# A helical minibinder against a DUF2097 domain-containing protein

The surface covered by the binder on this DUF2097 domain-containing protein from Methanobacteriales combines strands, loops and a short stretch of helix. Nonpolar side chains lie beside threonines, charged residues and accessible backbone groups. The binder, 75 residues long, meets this surface mainly with its second helix, flanked by its first and fourth.

Target sequence: MHIIQWKVISLKKENRIATCEELCRYIKEEVKPGDTVRLSLGRVYIPGKVVTNNAGVLQIKIDSDMIKGLTTIDVEKLKEYLIELEHECEGGVCLIEAVDE

Starting binder sequence: SEESERMAKIIERTPNEKQREGIFFIFIQIFLGGEKPSKEKVKEIISDLDYLYENGYISKKTYEELLEIIKEAAQ

Backbone model:
Amino acid sequence: MHIIQWKVISLKKENRIATCEELCRYIKEEVKPGDTVRLSLGRVYIPGKVVTNNAGVLQIKIDSDMIKGLTTIDVEKLKEYLIELEHECEGGVCLIEAVDE
Amino acid sequence: SEESERMAKIIERTPNEKQREGIFFIFIQIFLGGEKPSKEKVKEIISDLDYLYENGYISKKTYEELLEIIKEAAQ
């Protein structure tokens, strides 16, 4: 398991933010259809499930109180809009920040 | 009481402009729905998008990208 940068949200593990390359690789290799994710934009949290992952382009089914539907997002959009990706993985939640290096 | 109120809450909770644009980018895709939105849906979404841009909630770049997404879906 690759550990990209973590910020502690609800778990015991902390890691530093990875490079954009490491984030892109993590999304391509570790995020699978059916996985639970959460998009974090400031204090707005949008939970969802991954429907497809086409070479790092994620289609996510969102089912939150605010909104329900499908959205497509990739690493470039995560970086552009400063969206943090939380990925539910074995042993906890992997927080993935898309930040400048 | 409507989509506008929901958008106002988003603005309140995401003071960072880039993150706010990202929320609207996500929400517009969801509101558009599947591959063939009705003409009425398309008009509604364009009106929402114009409002966001005219009031400075999204950049020109984000506005133009979303317009392109809407046009492609409406074909």
């Amino acid at each position: 398991m690759h550990i990209i940068q973590w910020k502690v949200i609800s778990l015991k593990k902390e890691n530093r933010i990875a490079t954009c390359e490491e984030l892109c690789r993590y999304i391509k290799e570790e995020v699978k259809p059916g996985d639970t994710v959460r998009l974090s934009l400031g204090r707005v949290y949008i939970p969802g499930k991954v429907v497809t992952n086409n070479a790092g382009v994620l289609q996510i089914k969102i089912d939150s109180d605010m909104i329900k539907g499908l959205t497509t997002i990739d690493v470039e959009k995560l970086k552009e809009y400063l969206i943090e990706l939380e990925h539910e993985c074995e042993g906890g939640v992997c927080l993935i920040e898309a930040v400048d290096e | 009481s409507e989509e506008s109120e929901r958008m106002a809450k988003i603005i309140e909770r995401t003071p960072n402009e880039k993150q706010r644009e990202g929320i609207f980018f996500i929400f517009i895709q969801i509101f558009l729905g599947g591959e063939k939105p009705s003409k009425e849906k398309v008009k509604e979404i364009i009106s929402d998008l114009d409002y966001l841009y005219e009031n400075g909630y999204i950049s020109k770049k984000t506005y133009e990208e979303l317009l392109e997404i809407i046009k492609e879906a409406a074909q």

All structures and outcomes here are model predictions, and none has been tested in an experiment. Mutations are always in the binder. Each variant is built on and compared with the reference, the best design up to that point.

## The flanks of the interface

What happens when arginine 13 to lysine, in helix 1, is paired with glutamate 21 to lysine, in helix 2?

Result: Predicted affinity increases, and both mutations enter the reference. Arg13 only grazes target Arg43 and Val44, and Lys13 has no consistent contact. Lys21 rests against target Tyr81 as the glutamate did. The binder's Ile26, Ile30 and Phe31 each lose some packing, so the contacts do not explain the gain. One possibility is that a positive charge at position 21 better suits the nearby target Glu80.

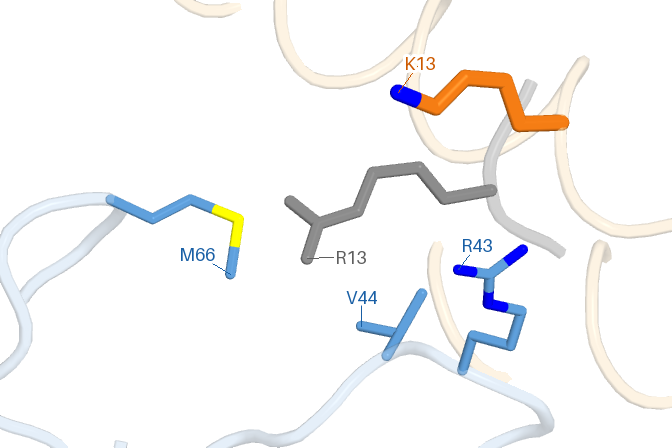
Arginine 13 to lysine near target Arg43, Val44 and Met66, with the old side chain gray, the new one orange and target residues blue. Only one of the repeated predictions is pictured each time, with dashes for its possible hydrogen bonds; the text counts only contacts that most of the models share.

How does the binder respond to threonine 14 to valine, in the loop after helix 1, with isoleucine 69 to leucine, in helix 4?

Result: The pair is predicted to strengthen binding and is carried forward. Thr14 only brushes target Val44, whereas Val14 packs against both Leu41 and Val44. Exchanging a hydroxyl for a methyl plausibly suits this nonpolar patch, although neither mutation is tried alone. Position 69 loosens its contact with target Tyr81. Elsewhere, binder Lys21 gains a salt bridge to target Glu80, while binder Gln19 loses a hydrogen bond to the backbone of target Gly42.

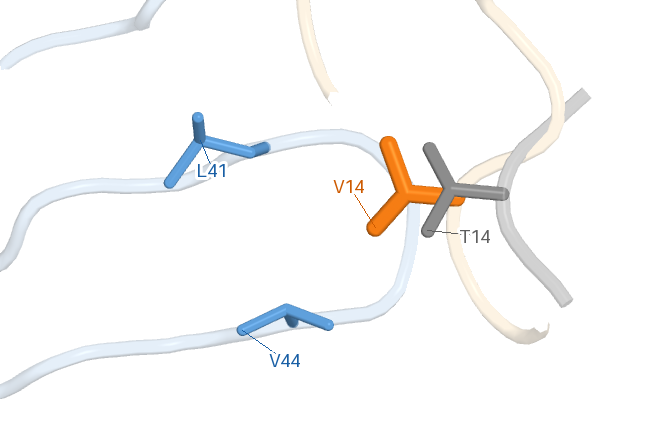
Threonine 14 to valine beside target Leu41 and Val44.

## Helix 2 and its neighbours

What follows from isoleucine 23 to valine and glutamine 29 to histidine, both in helix 2?

Result: Predicted binding is greatly reduced, and the reference stays. The variant cannot be placed reliably on the target. In the reference, Ile23 covers target Leu41 and Val44, while Gln29 hydrogen-bonds to target Thr71 and the backbone of Thr72. A rigid histidine ring may be unable to reproduce those bonds, but the smaller side chain at position 23 could also contribute.

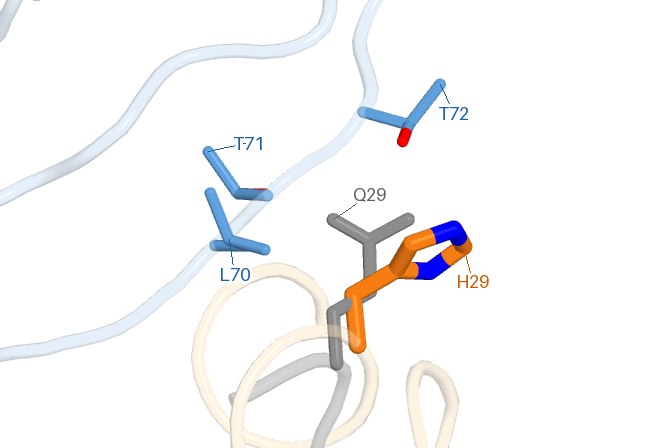
Glutamine 29 to histidine, overlaid on the reference pose, with target Leu70, Thr71 and Thr72.

What if isoleucine 23 to valine comes instead with proline 15 to aspartate, isoleucine 30 to glycine and leucine 69 to isoleucine?

Result: This variant is a better predicted binder and becomes the reference. Val23 keeps the contacts with target Leu41 and Val44, which points to histidine as the likelier problem in the previous variant. In the loop, Asp15 lightly touches target Arg43, an opposite charge, where proline had no lasting contact. The restored Ile69 only skims target Tyr81.

Gly30 gives up packing against the target loop from Ile67 to Gly69, yet binder Ile26 regains target Ile46 and Thr71, and binder Met7 reaches target Met66. Binder Val14 loses target Leu41. Removing bulk may let helix 2 settle differently, though no single mutation can take the credit.

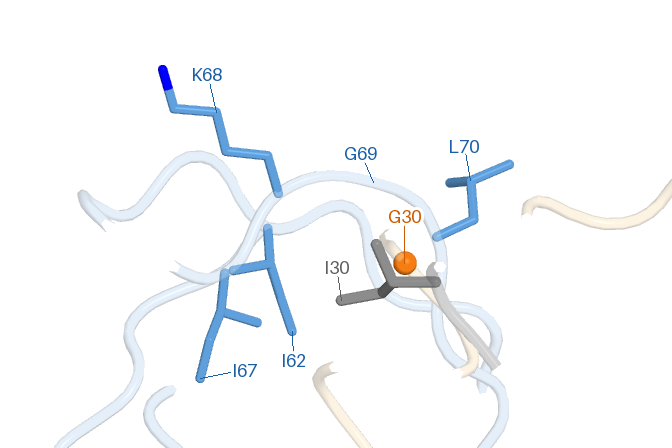
Isoleucine 30 to glycine, with target Ile62 and the stretch from Ile67 to Leu70.

What is the effect of methionine 7 to alanine, in helix 1, with lysine 18 to phenylalanine, in helix 2?

Result: Predicted affinity decreases sharply, no dependable complex emerges, and the pair is dropped. Alanine is probably too short to reach target Met66 as Met7 does. Lys18 lays its flexible chain against target Tyr81 and Leu82, where a stiff ring may fit poorly. Either change could be responsible.

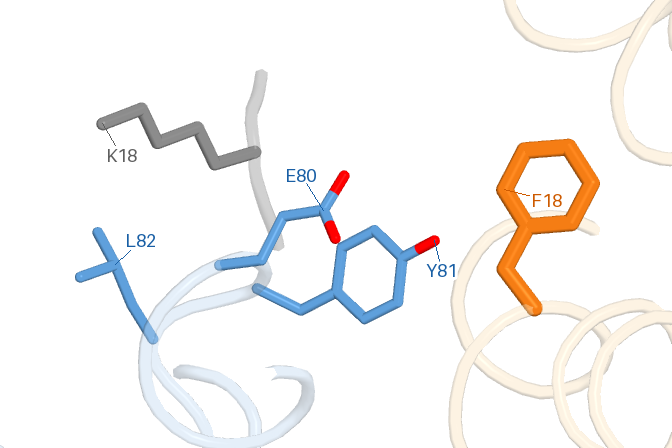
Lysine 18 to phenylalanine, overlaid on the reference pose, near target Glu80, Tyr81 and Leu82.

## Along the target helix

How does phenylalanine 25 to glutamate, in helix 2, fare with isoleucine 69 to phenylalanine?

Result: The variant is a poorer predicted binder and is not kept. Phe25 packs against target Lys77 and Tyr81. Glu25 forms a salt bridge with the lysine and a hydrogen bond with the tyrosine, which it still leans on, while Phe69 loses the light touch that isoleucine had with that tyrosine. New polar bonds need not be a gain: a charged group pays to shed water, and may not make up for an aromatic ring's packing.

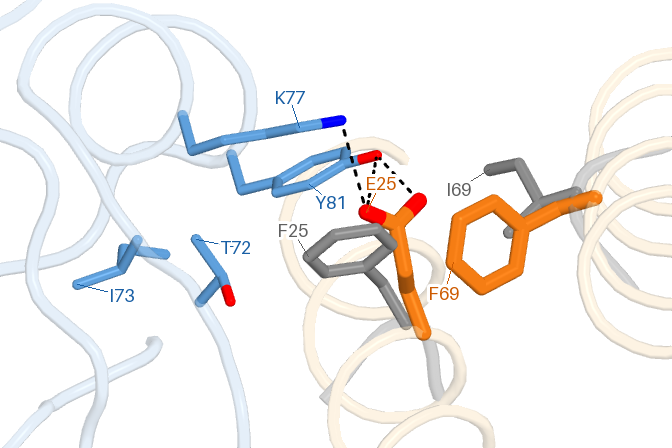
Phenylalanine 25 to glutamate and isoleucine 69 to phenylalanine, with target Thr72, Ile73, Lys77 and Tyr81.

What about aspartate 15 to glutamate together with lysine 18 to glutamine?

Result: Predicted binding is essentially unchanged, so the reference stands. Glu15 loses the faint contact with target Arg43. Gln18 trades packing against target Tyr81 and Leu82 for a hydrogen bond to the backbone of target Glu80. Position 18 therefore seems able to accept another flexible polar residue.

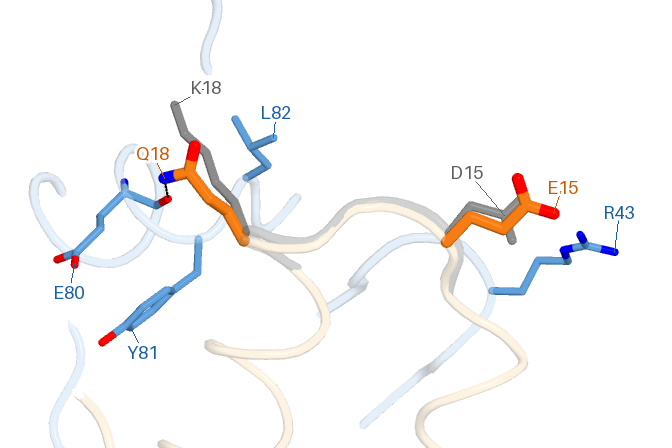
Lysine 18 to glutamine and aspartate 15 to glutamate, with target Arg43, Glu80, Tyr81 and Leu82.

## Where helix 2 meets the target backbone

What comes of glutamine 19 to tyrosine and glutamine 29 to asparagine?

Result: The pair is predicted to weaken binding greatly and is set aside, with no convincing binding arrangement found. Gln19 normally fits against target Leu41 and Leu82 and hydrogen-bonds to the Leu82 backbone. Tyrosine may be too bulky there. Asparagine keeps the amide of Gln29 but is one carbon shorter, perhaps too short to reach target Thr71 and Thr72.

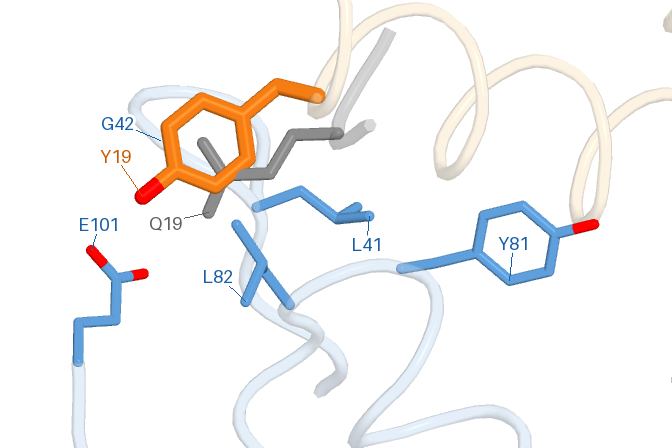
Glutamine 19 to tyrosine, with target Leu41, Gly42, Tyr81, Leu82 and Glu101.

And if the mutations are glutamine 19 to glutamate and glutamine 29 to glutamate?

Result: Predicted affinity decreases steeply, leaving the reference in place. Glu19 still packs against target Leu41 and Leu82 but loses the backbone hydrogen bond. Glutamate matches glutamine's shape, yet it normally cannot donate a hydrogen bond to a backbone carbonyl, which may explain the loss. Glu29 retains its contacts with target Thr71 and Thr72, although its charge could carry a cost. Binder Ile10 and Val14 also leave target Val44, and the salt bridge from binder Lys21 disappears.

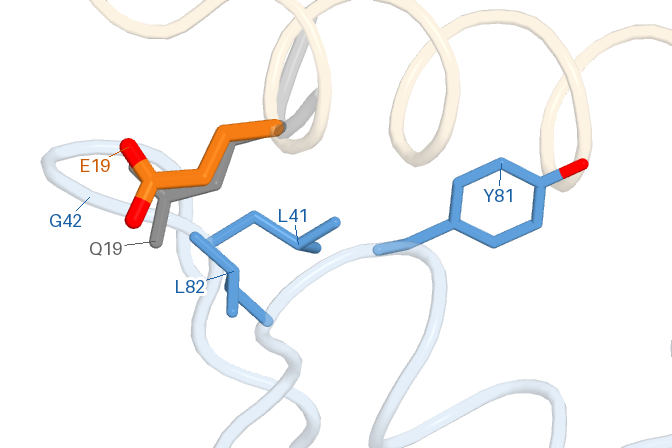
Glutamine 19 to glutamate among target Leu41, Gly42, Tyr81 and Leu82.

How do lysine 21 to valine and glutamine 29 to asparagine behave together?

Result: This is a much poorer predicted binder, and neither mutation is retained. Val21 still touches target Tyr81 but cannot form the salt bridge with Glu80. Asn29 loses the hydrogen bonds to target Thr71 and Thr72 and lies against Gly69 instead, consistent with insufficient reach. The binder's Met7 and Phe27 lose target Met66, and its Ile26 loses target Thr71, so the disturbance extends beyond the mutated sites.

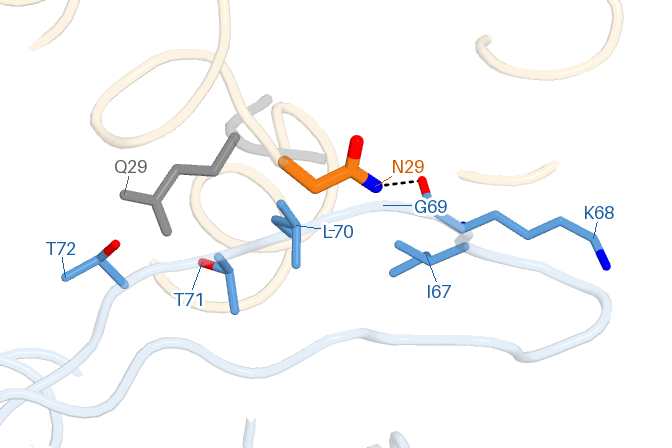
Glutamine 29 to asparagine beside the target stretch from Ile67 to Thr72.

What does glutamine 19 to glutamate do alongside phenylalanine 25 to leucine?

Result: Predicted binding is strongly reduced, the binder's placement becomes uncertain, and the variant is discarded. Glu19 again removes the amide that bonds to the backbone of target Leu82. Leucine remains nonpolar but offers target Lys77 and Tyr81 less flat surface than Phe25. The two effects cannot be separated here.

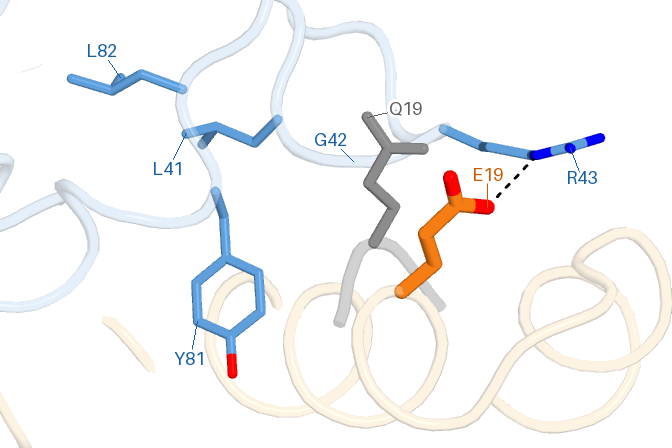
Glutamine 19 to glutamate, with target Leu41, Gly42, Arg43, Tyr81 and Leu82.

## The target loops and adjoining strands

What happens with arginine 6 to glutamine, in helix 1, and phenylalanine 31 to lysine, in helix 2?

Result: Predicted binding is about the same, and the reference is retained. Gln6 packs against target Met66 as arginine did, suggesting that this contact needs no positive charge. Lys31, like the phenylalanine, only grazes target Lys68. Such a marginal contact may explain why very different chemistry is tolerated.

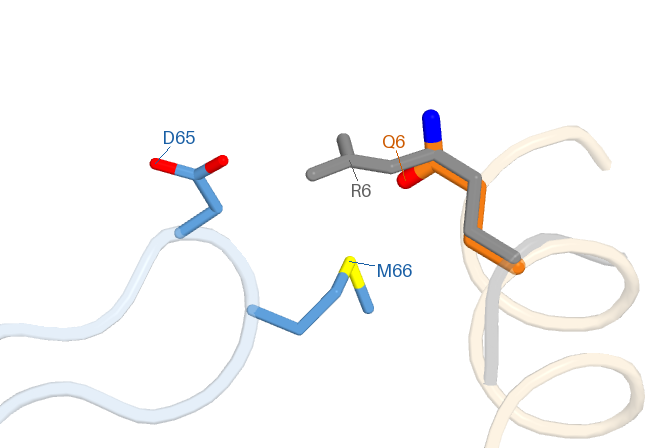
Arginine 6 to glutamine near target Asp65 and Met66.

How does the binder take asparagine 16 to glutamine, glutamine 19 to isoleucine, isoleucine 26 to valine and phenylalanine 27 to alanine?

Result: Predicted affinity decreases substantially, without a trustworthy pose, and the set is rejected. Asn16, in a loop, only brushes target Leu82, but the others have larger roles. Isoleucine cannot make the side-chain hydrogen bond of Gln19. Valine shortens the side chain that meets target Ile46 and Thr71, and alanine removes the ring covering target Met66 and Ile67. These losses plausibly add up.

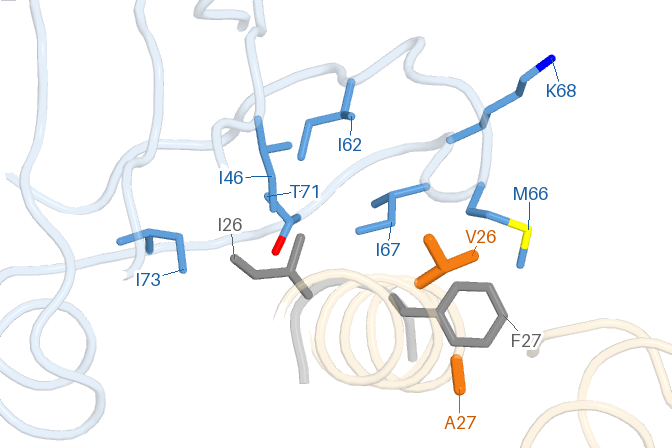
Isoleucine 26 to valine and phenylalanine 27 to alanine, overlaid on the reference pose, with target Ile46, Met66, Ile67 and Thr71.

What follows from lysine 13 to arginine, phenylalanine 25 to tyrosine, glycine 30 to valine and glutamate 35 to proline?

Result: Together they are predicted to weaken binding severely and are not adopted. No reliable complex is available to inspect. In the reference, Lys13 has a backbone hydrogen bond with target Arg43, and Glu35, in a loop, makes no persistent contact. Tyr25 adds a hydroxyl near target Lys77 and Tyr81, Val30 adds bulk near target Lys68 to Leu70, and proline restricts the backbone. Crowding at position 30 is an uncertain explanation, since earlier references accommodate isoleucine there.

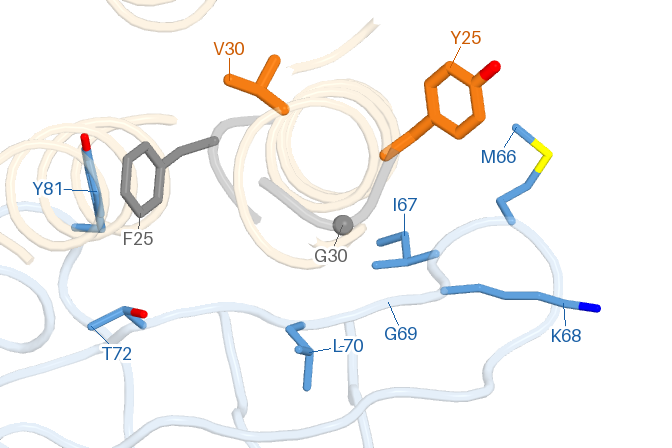
Phenylalanine 25 to tyrosine and glycine 30 to valine, overlaid on the reference pose, with target Met66 to Leu70, Thr72 and Tyr81.

## Around target Leu82 and Thr71

What is the outcome of glutamine 19 to glutamate with isoleucine 69 to leucine?

Result: Predicted binding is greatly reduced, so the reference holds. Glu19 keeps its packing against target Leu41 and Leu82 but again lacks the backbone hydrogen bond. Leu69 loses a slight contact with target Tyr81, while binder Met7 and Ile26 lose target Met66 and Thr71, respectively. Because Leu69 appears in an earlier improved variant, Glu19 is the likelier cause.

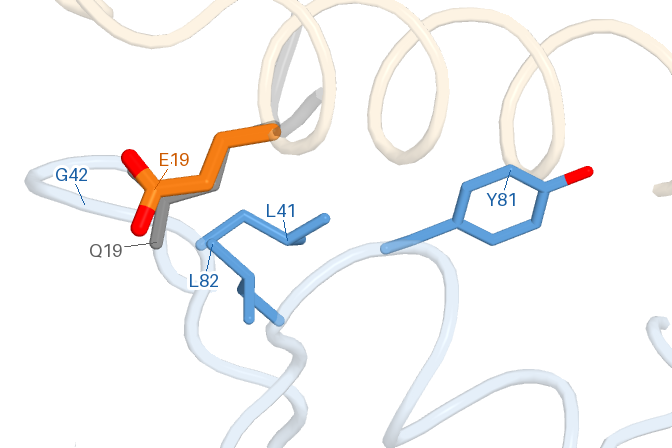
Glutamine 19 to glutamate, with target Leu41, Gly42, Tyr81 and Leu82.

How do valine 14 to isoleucine and glutamine 19 to aspartate fare?

Result: The variant is a far poorer predicted binder, has no well-defined position on the target, and is left behind. Ile14 enlarges the side chain facing target Val44. Aspartate is shorter than Gln19, negatively charged and without its hydrogen-bond donor. The outcome fits a need for that amide beside target Leu82, though Ile14 may contribute.

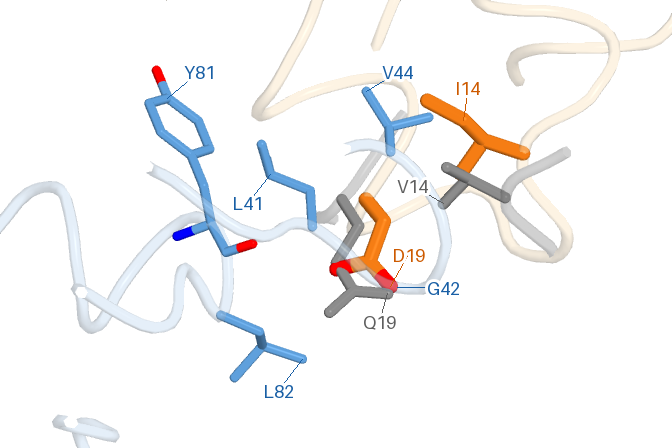
Glutamine 19 to aspartate and valine 14 to isoleucine, overlaid on the reference pose, with target Leu41, Val44 and Leu82.

What about glutamate 3 to arginine, lysine 21 to tryptophan, glutamine 29 to arginine and phenylalanine 31 to tryptophan?

Result: Predicted affinity decreases sharply, no credible pose is found, and the reference remains. Glu3, in helix 1, and Phe31 have only glancing contacts, with target Met66 and Lys68 respectively. Tryptophan cannot keep the salt bridge from Lys21 to target Glu80, and arginine may be too long for the place of Gln29 against target Thr71 and Thr72. Those two are the more obvious suspects.

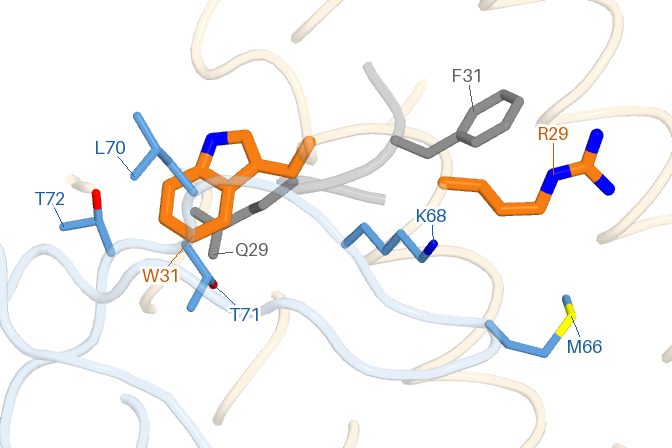
Glutamine 29 to arginine and phenylalanine 31 to tryptophan, overlaid on the reference pose, with target Met66, Lys68, Leu70, Thr71 and Thr72.

## What this surface asks of a binder

The best design is the fourth variant, a far better predicted binder than the start, with a confidently modelled interface. It carries Lys13, Val14, Asp15, Lys21, Val23 and Gly30, with position 69 back at isoleucine.

Final binder sequence: SEESERMAKIIEKVDNEKQRKGVFFIFIQGFLGGEKPSKEKVKEIISDLDYLYENGYISKKTYEELLEIIKEAAQ

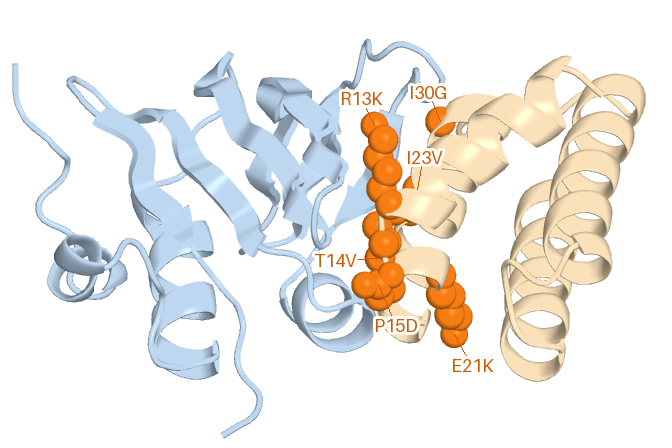
The final complex, with the target pale blue, the binder pale orange and side chains that differ from the start shown as orange spheres.

The predictions favor glutamine at binder positions 19 and 29, the first bonding to the backbone of target Leu82 and the second to target Thr71 and the Thr72 backbone. Every variant replacing either is a much poorer predicted binder, though always with other mutations present.

Around these, the predictions favor nonpolar binder residues: Val14 and Val23 on the target patch of Leu41 and Val44, Ile26 against target Ile46 and Thr71, and Met7, Ile10 and Phe27 around target Met66. Along the target helix, they favor the binder's Phe25 against Lys77 and Tyr81, and its Lys21 paired with Glu80. Binder position 30 can do without a side chain, and positions 6, 15, 18 and 31 accept some polar substitutions.

The changes to avoid, on these predictions, are altering the length or charge of either glutamine, trimming several nonpolar contacts at once, and giving up aromatic packing on the assumption that a new salt bridge will repay it.